Side-chain requirements for a nanobody against a PemK-like toxin

A surface that mixes exposed hydrophobic groups with charged ones poses a double problem: a binder must cover the former closely without stripping water from the latter and leaving them unpaired. The site studied here, on a PemK-like, MazF-like toxin of a type II toxin-antitoxin system from Actinomycetes, was of this kind. It combined a helical face bearing methionines, glutamate and lysine with a neighbouring patch of polar and aliphatic strand residues.

The target sequence was: MPPKTNTDPVEGDVYRTSPDTSASGDVHGENKRICGVVELTRRSVLTLTRTTRPEKHARKLESAKNKQMGLTKAAWWTDVNQRPLSRSWLADPDRVEYLGRLPEPESTQLAEFWQMSKMLGRTNL

The starting nanobody (VHH) sequence was: QLQLVESGGGLVQAGGSMRLSCAASRNISSMIIGWHRQAPGKQRELVAKIFIEFAIYADSVKGRFTISRDNTKNTVYLQMNSLKVEDTAVYYCAAMRTFGEGDYWGQGTQVTVSS

All structures and outcomes reported here were computed from a structural model and, although plausible, have not been verified by measurement. Residues were numbered sequentially along each chain, without an antibody numbering scheme.

In the starting complex, the binder's Ile32 in CDR1 and Lys49, Phe51, Phe54 and Ile56 in CDR2 covered the target helix around Met116 and Met119. From CDR3, Phe99 reached the target's strands, with Arg97, Thr98 and Glu101 making polar contacts nearby. Each design was made from the running best and ranked against it.

1. Changing isoleucine 52 to histidine in CDR2 gave a design that ranked better and became the running best. Both side chains only grazed the target's Glu112. A polar imidazole may be a more suitable neighbour for a carboxylate than a hydrocarbon is, but no new contact appeared that would explain the gain.

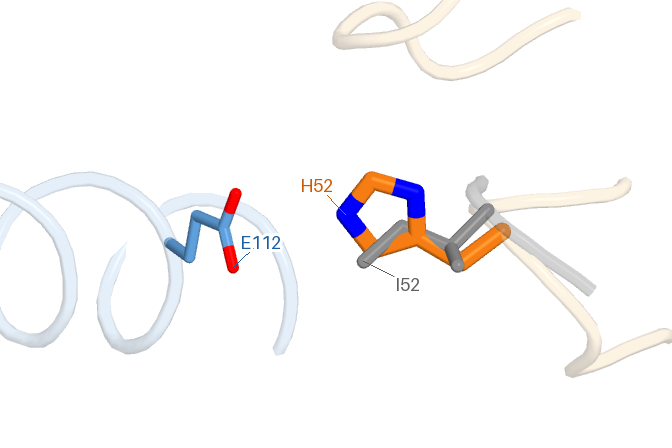
Isoleucine 52 to histidine beside target Glu112, with the old side chain in gray, the new one in orange and the target in blue. Each close-up shows one of several predicted models, with close polar atoms joined by dashes; the text counts only contacts that most of the models share.

2. The substitution of alanine 55 to tryptophan, also in CDR2, was strongly disfavored by the calculation. Alanine had lain at the fringe of the target's Met119, and the variant could not be placed reliably on the target. The large indole may have found no room there, or may have displaced the flanking binder residues Phe54 and Ile56, which both rested on target methionines.

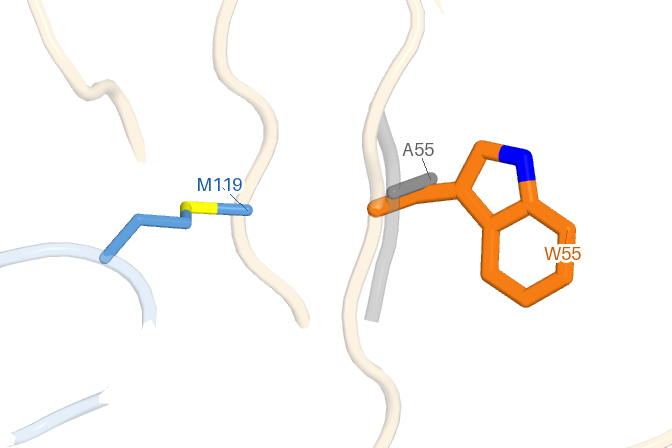
Alanine 55 to tryptophan, shown with target Met119.

3. In CDR3, threonine 98 to leucine was predicted to destabilize the complex severely. In the running best, threonine made only glancing contact with the target's Glu39, Leu40 and Thr41, and with leucine no dependable binding geometry emerged. Such light contacts did not account for so large a loss, although threonine's small size, hydroxyl group or β-branching may have helped to shape the loop.

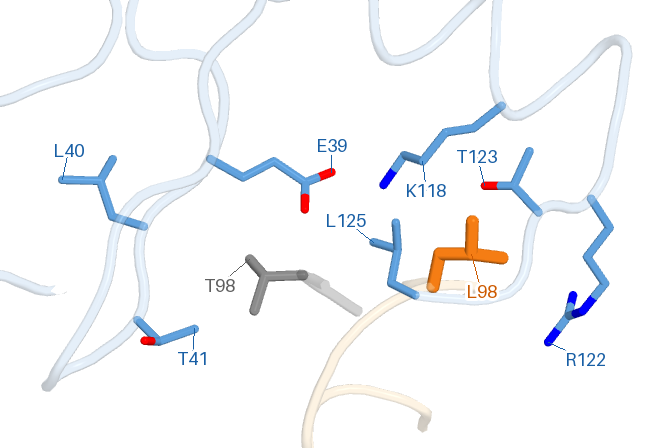
Threonine 98 to leucine, overlaid on the earlier pose near target Glu39, Leu40, Thr41 and Lys118.

4. With phenylalanine 51 to valine in CDR2, the design ranked far worse. The aromatic ring had lain across Gln115, Met116 and Met119 of the target helix, whereas the variant's placement was uncertain. Flexible methionine side chains mould well to a flat ring, and valine was probably too short to cover the same surface.

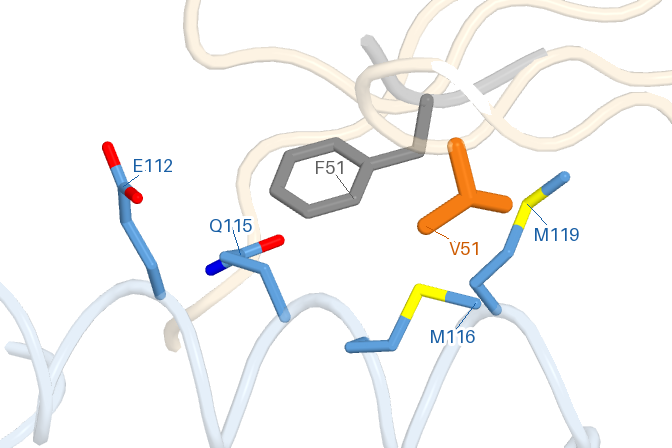
Phenylalanine 51 to valine, superimposed on the earlier pose with target Glu112, Gln115, Met116 and Met119.

5. Isoleucine 50 to tryptophan in CDR2 was predicted to diminish binding greatly. The isoleucine had scarcely reached the target's Met119, so there was little direct contact to lose, yet the variant yielded no well-defined complex. One possible explanation was that the added bulk disturbed the nanobody's own packing and shifted its adjacent contact residues, Lys49 and Phe51.

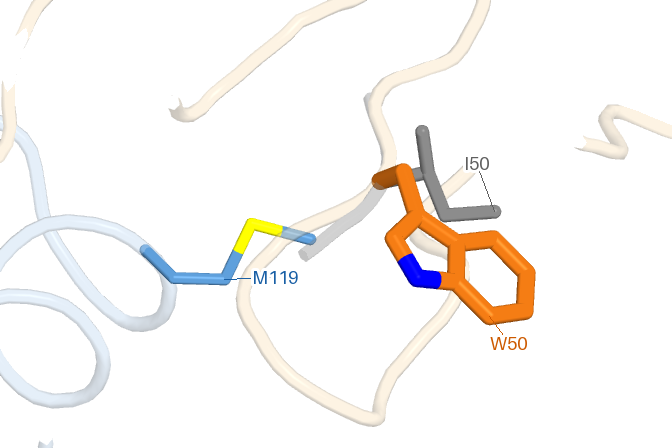
Isoleucine 50 to tryptophan, placed on the earlier pose beside target Met119.

6. Phenylalanine 51 to leucine in CDR2 was combined with phenylalanine 99 to arginine in CDR3, and the pair ranked far worse. Phe51 had covered the helix, while Phe99 had nestled against the target's Thr41, Ser44, Val45, Leu46, Pro84 and Leu125 and hydrogen-bonded through its backbone to Glu39. No trustworthy arrangement remained. Losing a ring on the helix and bringing a charge into a largely nonpolar patch could each have been costly, but their shares could not be separated.

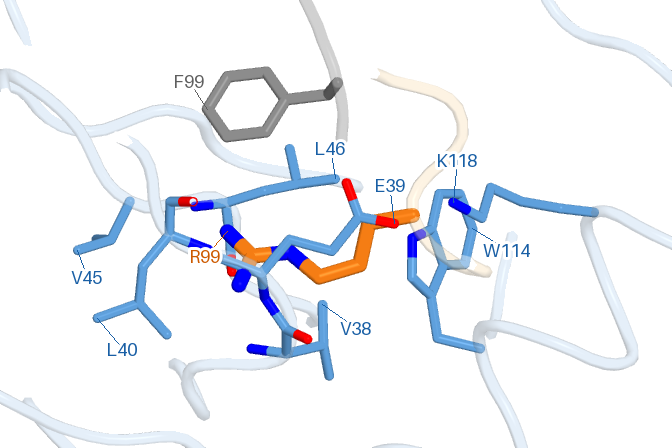
Phenylalanine 99 to arginine, overlaid on the earlier pose near target Glu39, Leu40, Val45 and Leu46.

7. The calculation heavily disfavored phenylalanine 51 to proline. The packing against the target's Gln115, Met116 and Met119 gave way to an ill-defined complex. Proline may have strained the CDR2 backbone, but since valine had also fared very poorly, loss of the broad aromatic side chain was the simpler common explanation.

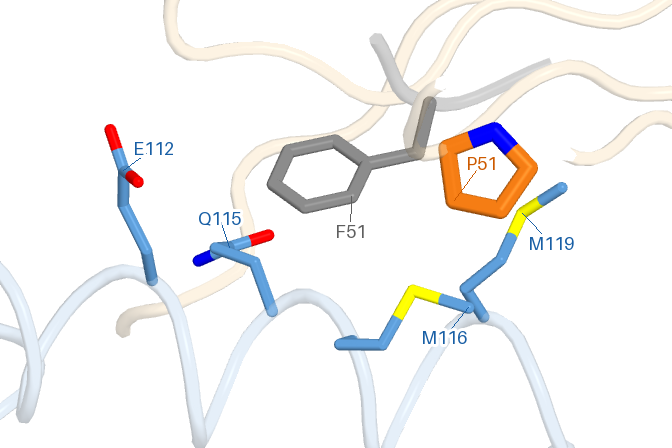
Phenylalanine 51 to proline, set on the earlier pose with target Glu112, Gln115, Met116 and Met119.

8. Together, phenylalanine 51 to tryptophan and threonine 98 to proline were predicted to destabilize the complex markedly. Phe51 had fitted against the helix methionines and Thr98 had skirted the target's Glu39 to Thr41, but neither replacement could be located with confidence. The indole may have been too large, or proline may have bent CDR3 unfavorably. The design did not establish whether tryptophan alone would be tolerated.

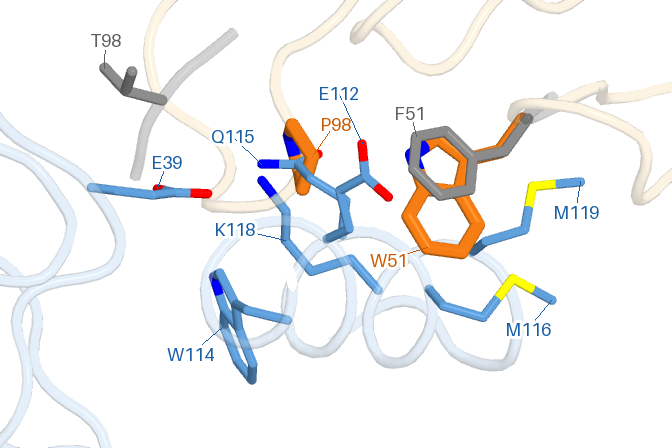
Phenylalanine 51 to tryptophan and threonine 98 to proline, overlaid on the earlier pose with target Glu39, Gln115, Met116 and Met119.

9. A design carrying serine 30 to lysine in CDR1 and threonine 98 to leucine in CDR3 ranked far worse. Serine had only brushed the target's Gln115, threonine was just as lightly engaged, and the variant had no reliable orientation. Because the leucine had caused a large loss by itself in design 3, nothing could be concluded about lysine at position 30.

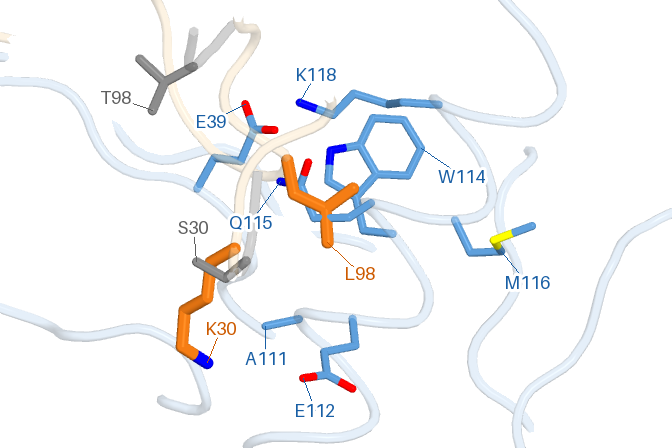
Serine 30 to lysine and threonine 98 to leucine, superimposed on the earlier pose with target Glu39, Glu112, Gln115 and Lys118.

10. Serine 30 to arginine was predicted to boost binding, and it joined His52 in the running best. Where serine had made marginal contact with the target's Gln115, arginine formed salt bridges with Glu11 and Glu112. The binder's His52 also settled against Glu112. The long, positively charged side chain probably helped by reaching acidic groups that lay beyond the range of serine.

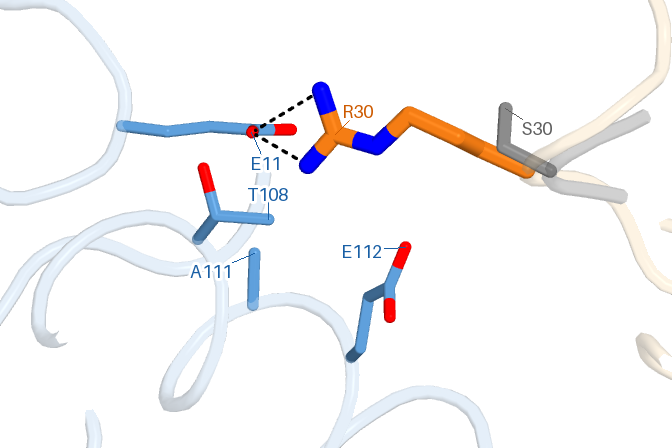
Serine 30 to arginine, shown with target Glu11, Thr108, Ala111 and Glu112.

11. Threonine 98 to leucine, now made in the presence of Arg30, was again strongly disfavored by the calculation. In this background threonine rested against the target's Glu39, and its replacement left the binding mode unresolved. The salt bridges gained in CDR1 evidently did not compensate for the change in CDR3.

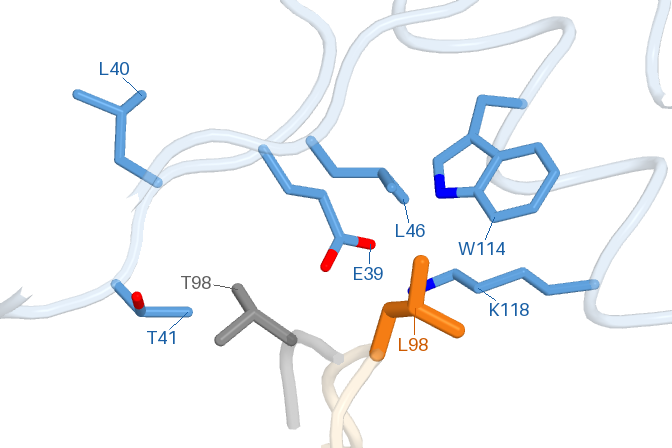
Threonine 98 to leucine among target Glu39, Leu40, Thr41, Leu46, Trp114 and Lys118.

12. Pairing histidine 52 to leucine with threonine 98 to proline was predicted to diminish binding sharply. Histidine had by then both packed against and hydrogen-bonded to the target's Glu112, while threonine lay against Glu39. The variant gave no credible complex. Leucine could not have supplied that side-chain hydrogen bond, and proline may have distorted CDR3, but neither substitution was examined alone.

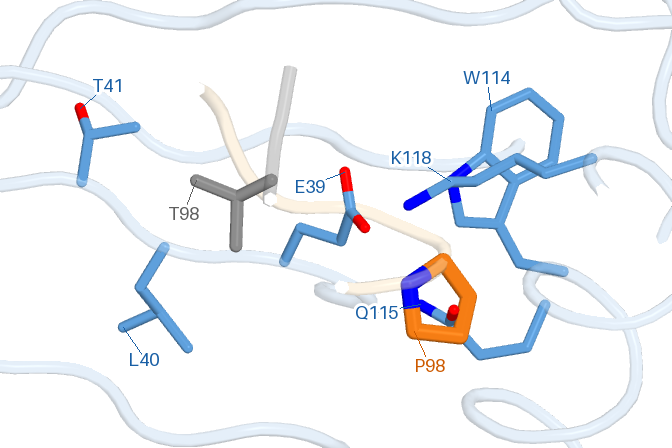
Threonine 98 to proline, placed on the earlier pose near target Glu39, Leu40, Thr41 and Lys118.

13. The charge reversal of lysine 49 to aspartate in CDR2 ranked far worse. Lysine had laid its aliphatic stem against the target's Met119 and donated a hydrogen bond to that residue's backbone. The variant could not be positioned with any certainty. Aspartate is much shorter and, when ionized, has no side-chain donor, so it probably forfeited both interactions.

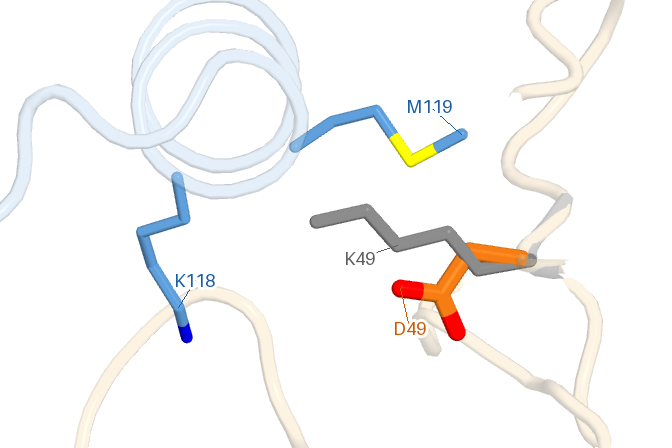
Lysine 49 to aspartate, overlaid on the earlier pose with target Lys118 and Met119.

14. When lysine 49 to tyrosine accompanied phenylalanine 99 to tyrosine, the calculation strongly disfavored the result. Lysine had held the target's Met119, and phenylalanine had occupied the patch around Val45, Leu46 and Pro84. Contacts could not be assigned reliably to either tyrosine. A rigid ring at position 49 may have missed the backbone hydrogen bond, or the added hydroxyl at position 99 may have been buried without a partner.

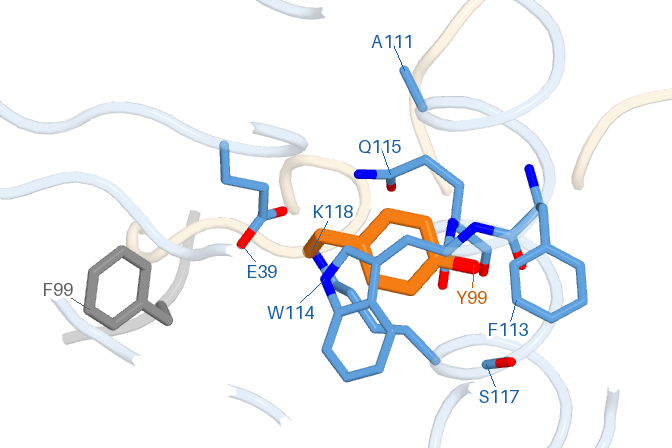
Phenylalanine 99 to tyrosine, set on the earlier pose near target Glu39, Trp114, Gln115 and Lys118.

15. Histidine 52 to lysine in CDR2, together with arginine 97 to glycine in CDR3, was predicted to stabilize the complex, and both entered the running best. Lysine kept the packing against the target's Glu112 and replaced histidine's hydrogen bond with a salt bridge. Position 97 retained its backbone hydrogen bond to the target's Lys118, which needed no side chain. The new charge pair was a plausible source of the gain, although a smaller, more flexible residue in CDR3 could also have contributed.

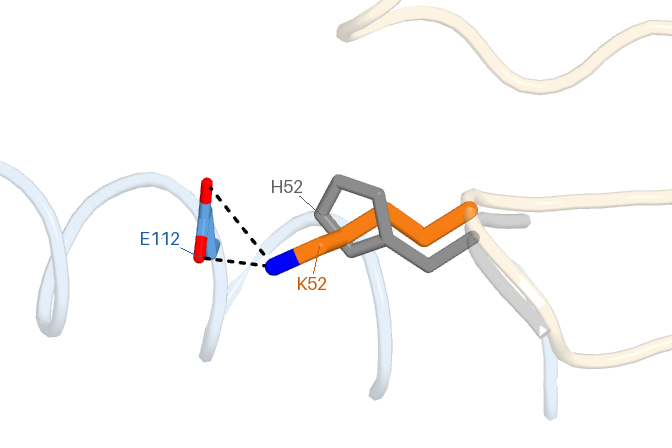
Histidine 52 to lysine beside target Glu112.

16. Arginine 30 to phenylalanine in CDR1 left the ranking essentially unchanged, so the running best kept its arginine. The salt bridge to the target's Glu11 was lost, the ring instead lay against Ala111, Glu112 and Gln115, and the backbone hydrogen bond to Gln115 persisted. Added packing appeared roughly to offset the lost charge pair.

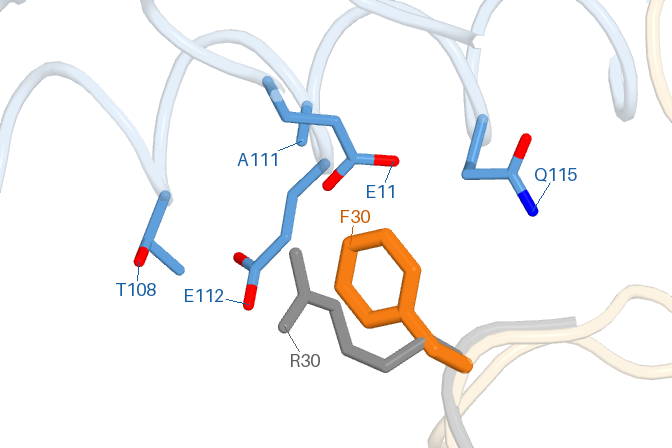
Arginine 30 to phenylalanine, shown with target Glu11, Thr108, Ala111, Glu112 and Gln115.

Design 15 was the best overall and ranked far better than the starting nanobody, with a confidently predicted interface. It differed from the start by serine 30 to arginine, isoleucine 52 to lysine (by way of histidine) and arginine 97 to glycine.

Its sequence was: QLQLVESGGGLVQAGGSMRLSCAASRNISRMIIGWHRQAPGKQRELVAKIFKEFAIYADSVKGRFTISRDNTKNTVYLQMNSLKVEDTAVYYCAAMGTFGEGDYWGQGTQVTVSS

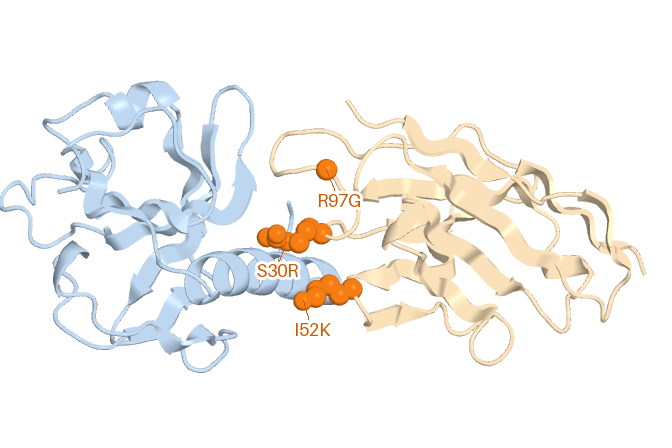
The whole final complex, with the target in pale blue, the binder in pale orange and the side chains that differ from the start as orange spheres.

Taken together, the predictions favored a binder that covered the target's helix methionines closely. Phe51 spanned Met116 and Met119, and neither valine nor proline could replace it. Lys49 offered both a long nonpolar stem and a donor for the backbone of Met119. The binder's Ile32, Phe54 and Ile56 completed this cover but were never varied. On the strands, Phe99 provided a second hydrophobic anchor, although the case for it rested mainly on its contacts, since it was changed only alongside other residues.

Around this core, the calculation favored long, positively charged side chains facing the target's Glu11 and Glu112. Arginine at position 30 helped on its own, with phenylalanine serving about equally well through packing, while lysine at position 52 was favored in combination with glycine at 97. Threonine was best retained at position 98. The predictions argued against leucine there, against shrinking Phe51, against aspartate at position 49, and against tryptophan at positions 50 and 55, where slight contact with the target did not mean that a bulky side chain would be tolerated.